The target was a DUF1285 domain-containing protein from Halomonadaceae, possibly represented by just one of its domains. Its site combined a helical stretch, neighbouring strands and several loops. The binder was a 67-residue miniprotein that met this surface with two helices.

Target: MSLEPLLAHLAPLGPMPPLERWDPPLSGDMDLTIDAEGHWIHEGAPIRRAPLVRLLASVLRREADGHYYLVSPEEKWRIRVVDRPLLIVDADRDEGGDWWLTTQVGERVRLDGDHLLTLSRTPDGARVPELALRHGLSGRLNRPLFYRLVEAAEHRRRGETLALGLASGGHWHPLGCLDADGNEVACD

Starting binder: MSSSSSSPSSEFVEWLKQQLQNIKEENNSGDLDEEEIREDVKILATFFGIFPKDYPELIELLKKIFS

The predicted pose of the binder on its target:
């Protein structure tokens, strides 16, 4: 399933369900995998209907055990997530200079103190930002967006290290750090 | 394996009906593909604990929503 047609057909999400009020027993494991490219694969086949993916994403949460669950008032099903449950596929800057990122399900989220951008490793070992969203979920920046944001990034010199990031919502959001030779290093 | 475990709260049922209606409005150009409806039913039935005996009612609901 291509992400671009999915985004083109999504309406803005309505009121979110009250996931925090639901504490049902675990019903089992569902044969549903979200792969590193944001595809939702049920019983070996991609879910083709974009609004159904959006509906399921609205009842998804990450619990303290680190696992991901689809949750209703009476049942909870564990699913498999290869990297992160959502992708971030676009970004734009408002007139005030704040950054707004768009998820694969059409959700627009401002980078601020409630939605922080942090670096973490992908399954293949690359350090790529993820955006905190809701209910313990996060979205991984896709690679084309990540490189676009690096080109737009603000630079801060810290000794021999060059920090790249975005200033938004009163916070600094790191994209990466480079040493004097231009090699990627950890941001402290 | 009782069917009572598949009875979601009325608040959730109303939320779900609204989401399915929003999906209908997004797809109002409308050729129904009965195989896609059956796949949608399998996903929803697993998630919500709906028994196979109730699948025909769910299929008819989805057909009305997507017609």
């Amino acid at each position: 399933m291509s992400l671009e047609p999915l985004l083109a057909h999504l309406a803005p999400l309505g009121p979110m369900p009250p996931l925090e009020r639901w504490d049902p027993p675990l019903s089992g494991d569902m044969d549903l995998t979200i792969d590193a490219e944001g595809h939702w694969i049920h019983e070996g086949a991609p879910i083709r209907r974009a609004p159904l993916v959006r509906l399921l994403a609205s009842v998804l949460r990450r619990e303290a055990d680190g696992h991901y669950y689809l949750v209703s008032p009476e049942e909870k099903w564990r699913i498999r997530v290869v990297d992160r449950p959502l992708l971030i596929v676009d970004a734009d800057r408002d007139e005030g200079g704040d950054w707004w990122l768009t998820t694969q399900v059409g959700e627009r989220v401002r980078l601020d103190g409630d939605h922080l951008l942090t670096l973490s490793r992908t399954p293949d070992g690359a350090r790529v930002p993820e955006l905190a969203l809701r209910h313990g979920l996060s979205g991984r920046l896709n690679r084309p967006l990540f490189y676009r944001l690096v080109e737009a990034a603000e630079h801060r010199r810290r000794g021999e290290t060059l920090a790249l990031g975005l200033a938004s919502g009163g916070h600094w959001h790191p994209l990466g750090c480079l040493d004097a030779d231009g090699n990627e290093v950890a941001c402290d | 394996m009782s069917s009572s475990s598949s009875s979601p709260s009325s608040e959730f049922v109303e939320w779900l009906k609204q989401q399915l209606q929003n999906i209908k409005e997004e797809n109002n150009s409308g050729d129904l593909d009965e195989e896609e409806i059956r796949e949608d039913v399998k996903i929803l039935a697993t998630f919500f604990g709906i028994f196979p005996k109730d699948y025909p009612e769910l299929i008819e609901l989805l057909k009305k929503i997507f017609s």

All structures and binding effects described here were computed, and should be read as plausible estimates rather than measurements. Each variant was made from, and compared with, the best design so far, called the template.

## Variant 1

For E36D+T46D, the prediction was essentially no change in binding. In the binder's helix 2, the shorter acid at position 36 switched its salt bridge from target Arg49 to Arg48. Thr46 had only grazed the target, whereas Asp46 hydrogen-bonded to target His42 but approached the like charge of Glu43, so gain and cost may have cancelled. The starting design remained the template.

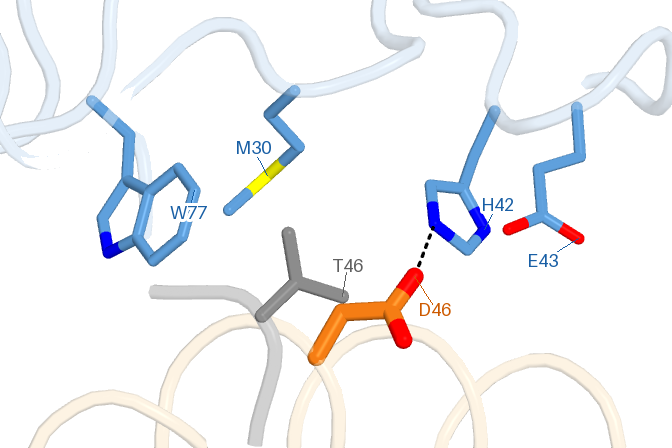
T46D near target Met30, His42, Glu43 and Trp77, with the old side chain gray, the new one orange and target residues blue. The close-ups each come from a single predicted structure, whose polar contacts are dashed; the text counts only contacts that most of the models share.

## Variant 2

In predicted binding, E36D+F47V was improved. Binder Phe47 had lain against target Met30, Val59 and Leu70 through Ser72. The smaller valine kept Met30 and Leu70 and reached Leu56, while Asp36 only skirted the target arginines. The binder shifted, bringing its Ile43 onto Leu56 and Thr46 onto Trp77. Removing the ring may have allowed better seating, although neither replacement was tested alone. This became the template.

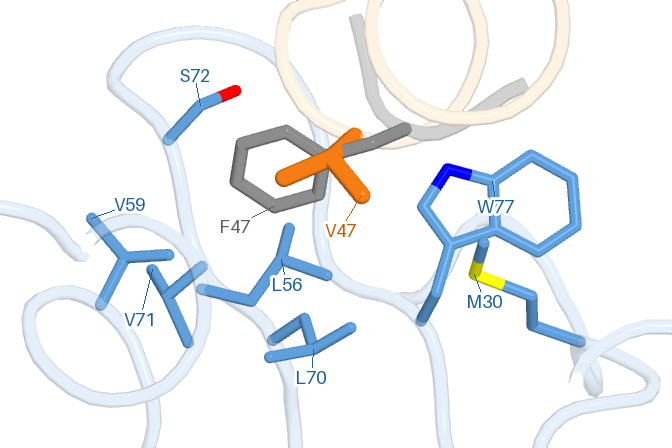
F47V among target Met30, Leu56, Val59, Leu70, Ser72 and Trp77.

## Variant 3

Between T46N and the template, the predicted advantage lay with the template. Asparagine preserved the backbone hydrogen bond to target Trp77 but lost threonine's packing against Met30 and Trp77, presumably because an amide suited these nonpolar neighbours less well than a methyl group.

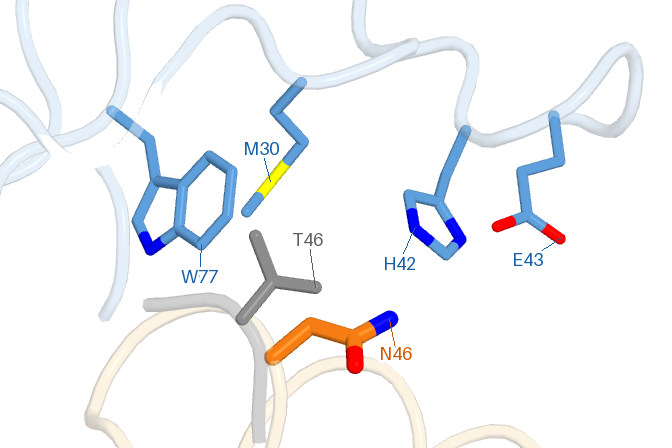
T46N beside target Met30, His42, Glu43 and Trp77.

## Variant 4

N27Y+G30Q was predicted to enhance binding. Asn27, in binder helix 1, had scarcely reached target Arg49, and Gly30, in the following loop, had made no lasting contact. Both new side chains packed against that arginine, whose long stem and flat head make a good partner for an aromatic ring. Their shares could not be separated, and both entered the template.

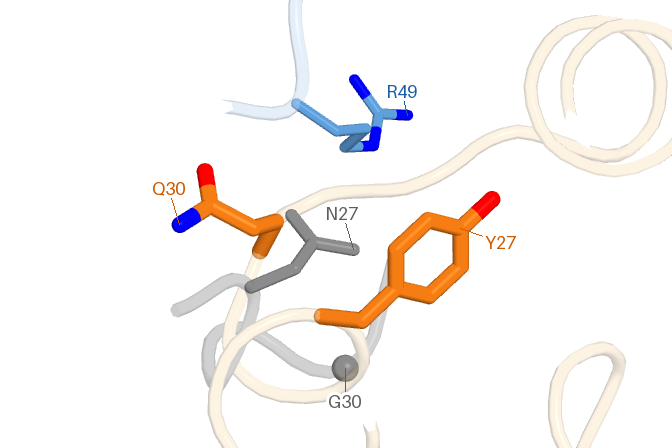
N27Y+G30Q beside target Arg49.

## Variant 5

Binding was modelled as greatly improved in P52F. Neither residue at this binder loop position touched the target consistently, so direct contacts did not explain the gain. Removing proline may have freed the backbone. Elsewhere, binder Pro8, Ser9 and Phe12 gained contacts with target Pro73, Glu74 and Val59, respectively, while Asp36 lost a salt bridge and Val47 left Leu56. Phe52 was carried forward.

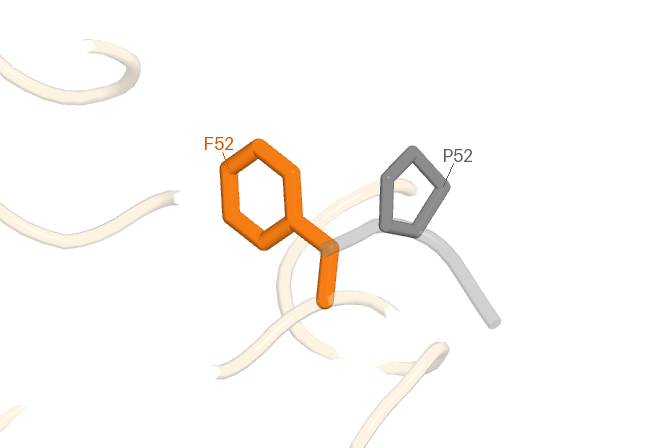
P52F, with no target residue close enough to be drawn.

## Variant 6

Comparison of D40L with the template favored the template for predicted binding. Both side chains, in binder helix 2, packed against target Leu52, so the extra hydrophobicity found no new partner, and binder Leu44 lost its own contact there. An acid may also have better suited the positive surroundings of target Arg49.

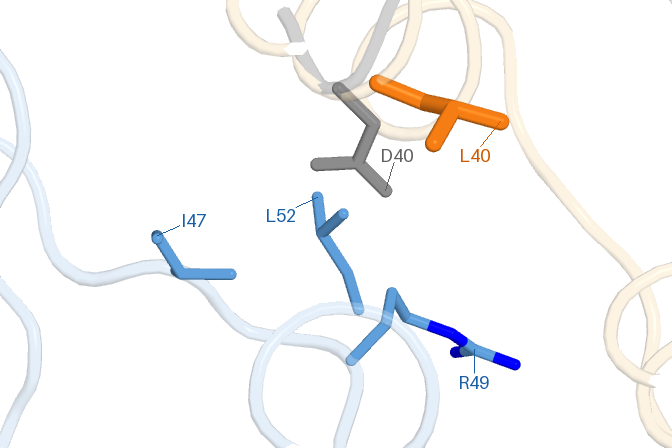
D40L near target Ile47, Arg49 and Leu52.

## Variant 7

L20Y+D40I+V47W+F51H was predicted to reduce binding severely. No reliable bound arrangement emerged, so new contacts could not be assigned. Tryptophan may have overfilled the space that binder Val47 occupied against target Met30 and Leu70, but any of the replacements could have contributed.

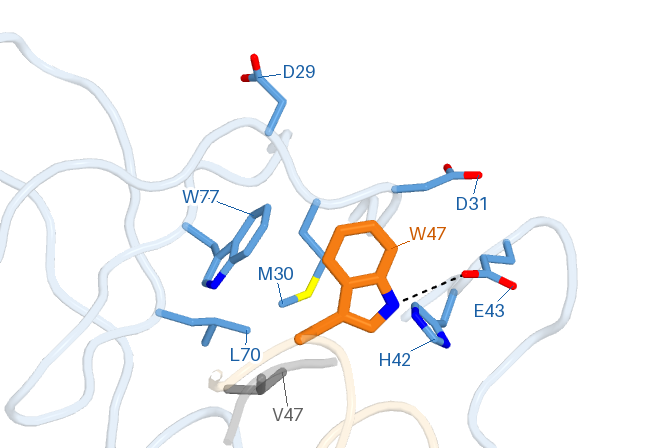
V47W with target Met30, His42, Leu70 and Trp77.

## Variant 8

The L16M variant was impaired in predicted binding. Methionine, in binder helix 1, packed against target Leu55 just as leucine had. Farther along, binder Ile23 left Leu55 and Glu26 lost its salt bridge to Arg54, despite gains around target Ser72 and Glu75. The more flexible side chain may have positioned the helix less firmly.

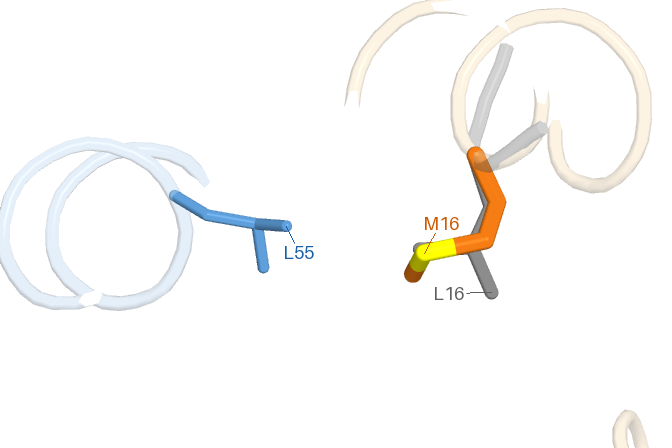
L16M beside target Leu55.

## Variant 9

Against I43L+F48I, the template held a large predicted advantage. In binder helix 2, Leu43 kept target His42 and Ile47 but lost Leu52 and Leu56, while Ile48 lacked phenylalanine's contact with Leu55. The binder shifted and its Tyr27 left Arg49. Together, the replacements apparently loosened the hold on the target's helical leucines.

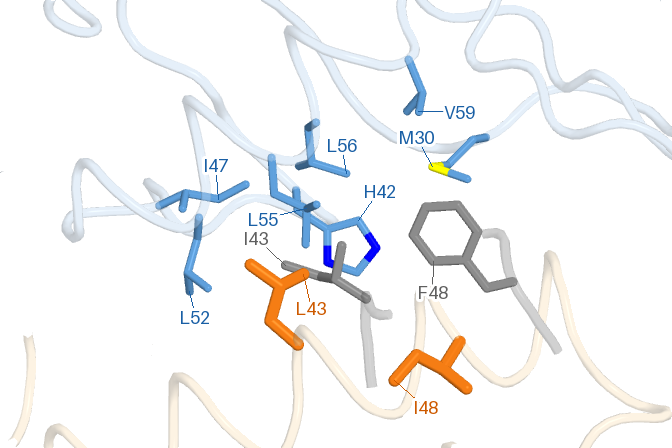
I43L+F48I facing target His42, Ile47, Leu52, Leu55 and Leu56.

## Variant 10

For F48K+I50S, the prediction was much weaker binding. Binder Lys48 made no sustained contact where phenylalanine had met target Leu55, and Ser50 retained little of isoleucine's packing against Glu74 and Glu75. The binder moved and its Ile43 left target His42. Polar side chains probably could not replace the lost nonpolar bulk.

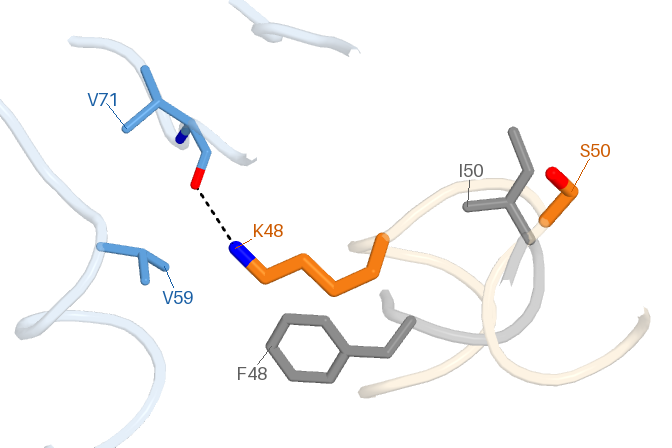
F48K+I50S near target Val59 and Val71, with the old binder laid onto the new pose.

## Variant 11

Predicted binding was about unchanged in S9A+I23V+L32V+T46D. The smaller binder residues at 9, 23 and 32 gave up, respectively, a hydrogen bond to target Glu74, packing on Leu55 and most contact with Arg49. Asp46 again bonded to His42 near Glu43, and still touched Met30. Restored contacts, including binder Asp36 with Arg48 and Val47 with Leu56, may have compensated. The template was kept.

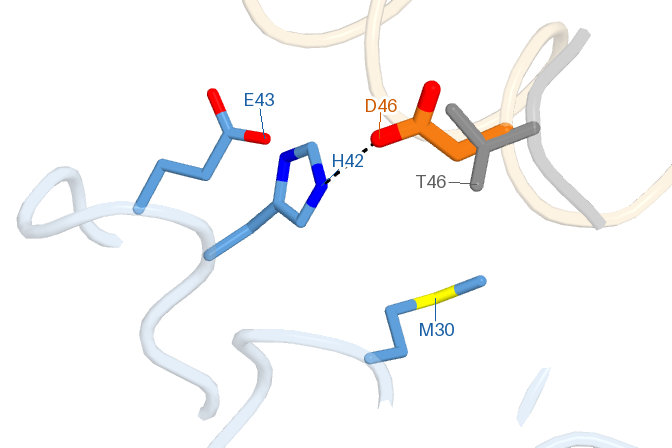
T46D beside target Met30, His42 and Glu43.

## Variant 12

F48V against the template gave a large predicted advantage to the template. Valine did not reach target Leu55, and binder Ile43 and Thr46 lost contacts with His42 and Met30, respectively. This replacement isolated position 48. Since isoleucine and lysine had also missed Leu55, phenylalanine's size and shape seemed to matter beyond hydrophobicity alone.

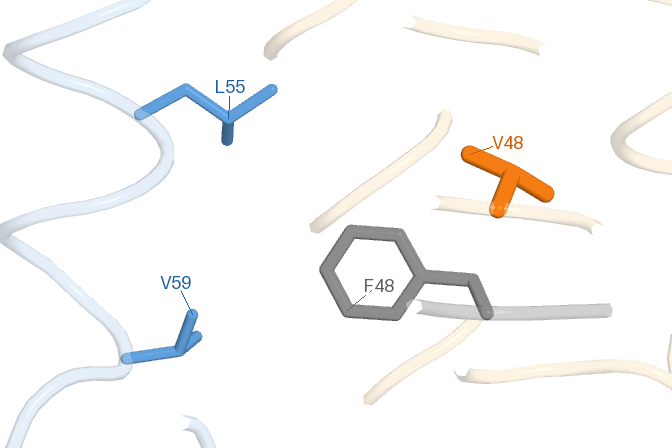
F48V near target Leu55 and Val59.

## Variant 13

Q30L+D36S was predicted to weaken binding. Binder Gln30 had by now only brushed the target, and leucine made no stable contact. Asp36 had packed against target Arg49 and formed a salt bridge, whereas serine offered only a hydrogen bond. Lost charge pairing was a plausible cause, though not an isolated one.

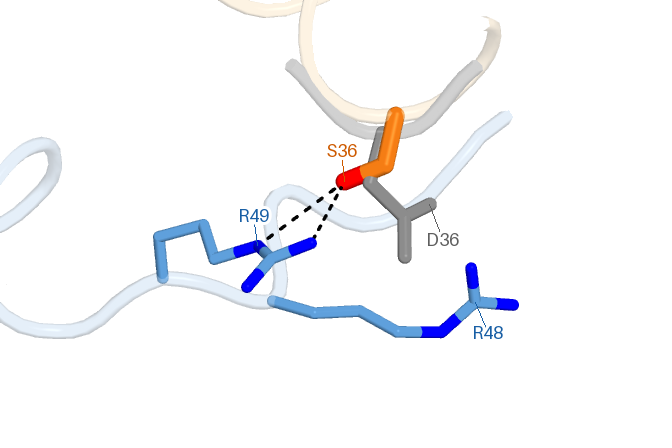
D36S beside target Arg48 and Arg49.

## Variant 14

Modelled binding was impaired in E39L. Glu39, in binder helix 2, had hydrogen-bonded to target His42 despite lying near Glu43. Leucine removed both the repulsion and the bond while hardly touching the target, and helix 1 lost contacts too. This edge of the site seemed to prefer a polar partner.

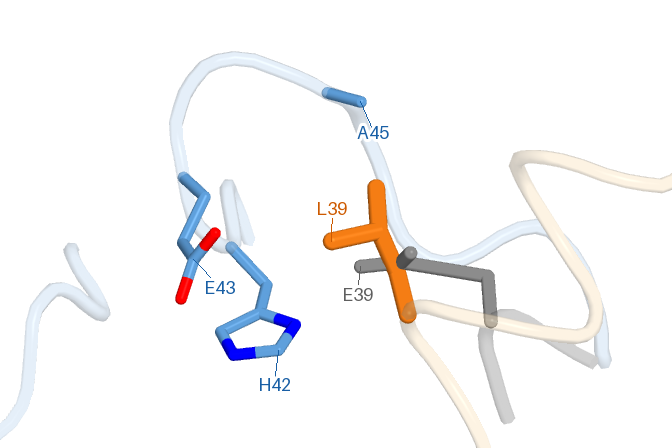
E39L near target His42, Glu43 and Ala45.

## Variant 15

Between S10K+Q19E+L44I+F51L and the template, the predicted advantage lay with the variant. Binder Lys10, like serine, made no regular contact, and Glu19 kept glutamine's packing on target Leu55. Ile44 added Leu55 to its contact with Leu52. Whereas Phe51 had rested on Ser72 and Glu74, Leu51 lay along the target strand from Leu70 to Ser72, with a backbone hydrogen bond to Ser72. Binder Glu39 also gained salt bridges to Arg48 and Arg49. No single replacement could be credited, and all entered the template.

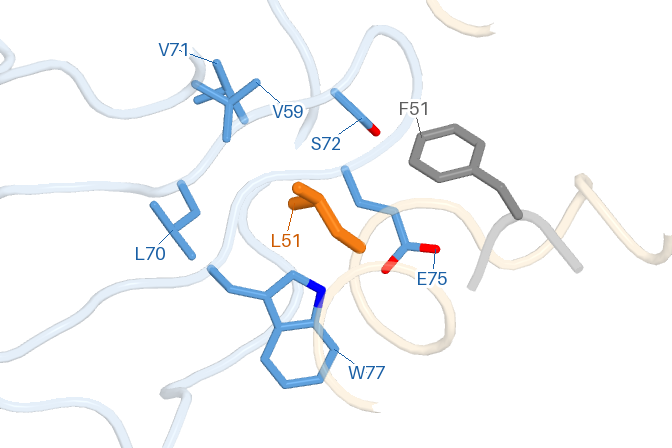
F51L beside target Leu70, Val71, Ser72 and Trp77, with the old binder laid onto the new pose.

## Variant 16

E11Q had no appreciable predicted effect on binding. The neutral amide in binder helix 1 lost glutamate's salt bridge to target Arg21, while binder Phe12 regained Val59. The bridge was apparently dispensable, or its loss was offset. The template stayed as it was.

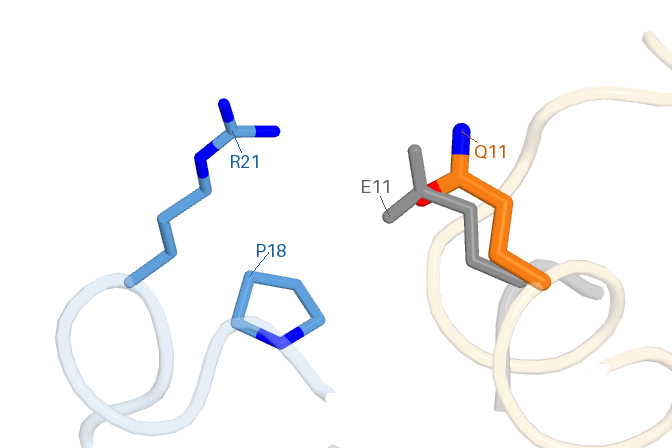
E11Q near target Pro18 and Arg21.

## Variant 17

In predicted binding, W15I+E19Q+D36W+D40Q was greatly impaired. Binder Trp15 had spanned target Pro17, Leu55, Ser58 and Val59, but isoleucine touched only the loop from Pro15 to Pro17. Trp36 packed on Arg48, and the salt bridges from positions 36 and 40 to Arg49 disappeared as the binder shifted. Both glutamines made new hydrogen bonds, which apparently could not repay the lost packing and charge pairing.

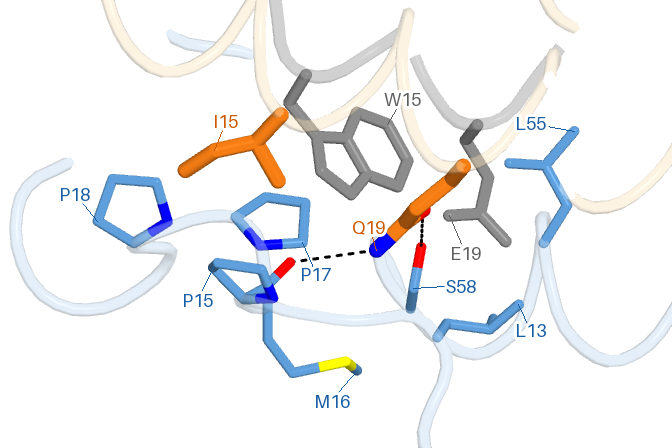
W15I+E19Q near target Pro15, Pro17, Leu55 and Ser58.

## What the predictions favored

The best design was variant 15, combining S10K+Q19E+N27Y+G30Q+E36D+L44I+F47V+F51L+P52F. It was predicted to bind far better than the starting design, with a confidently modelled interface.

Final binder: MSSSSSSPSKEFVEWLKQELQNIKEEYNSQDLDEEDIREDVKIIATVFGILFKDYPELIELLKKIFS

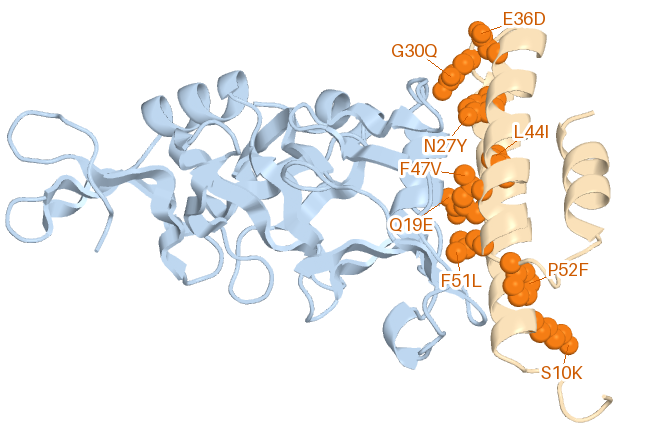
The final complex, with the target pale blue, the binder pale orange and side chains that differ from the start as orange spheres.

The predictions favored a well-fitted nonpolar centre. Binder Phe48, Ile43 and Ile44 covered the target's Leu52, Leu55 and Leu56, while Phe12 and Trp15 lay against Trp22 and Pro17, respectively. Moderately sized aliphatic residues at binder positions 47, 50 and 51 met target Met30, Trp77 and the Leu70 strand. Around target Arg48 and Arg49, the favored arrangement was acids at binder positions 36, 39 and 40, with Tyr27 alongside. Phenylalanine was strongly preferred to proline at binder position 52, possibly for indirect reasons.

The clearest replacements to avoid were those removing Phe48, followed by leucine at 39 or 40, methionine at 16 and asparagine at 46. Enlarging position 47 or shrinking position 15 also looked unfavorable, although the evidence came only from combined replacements.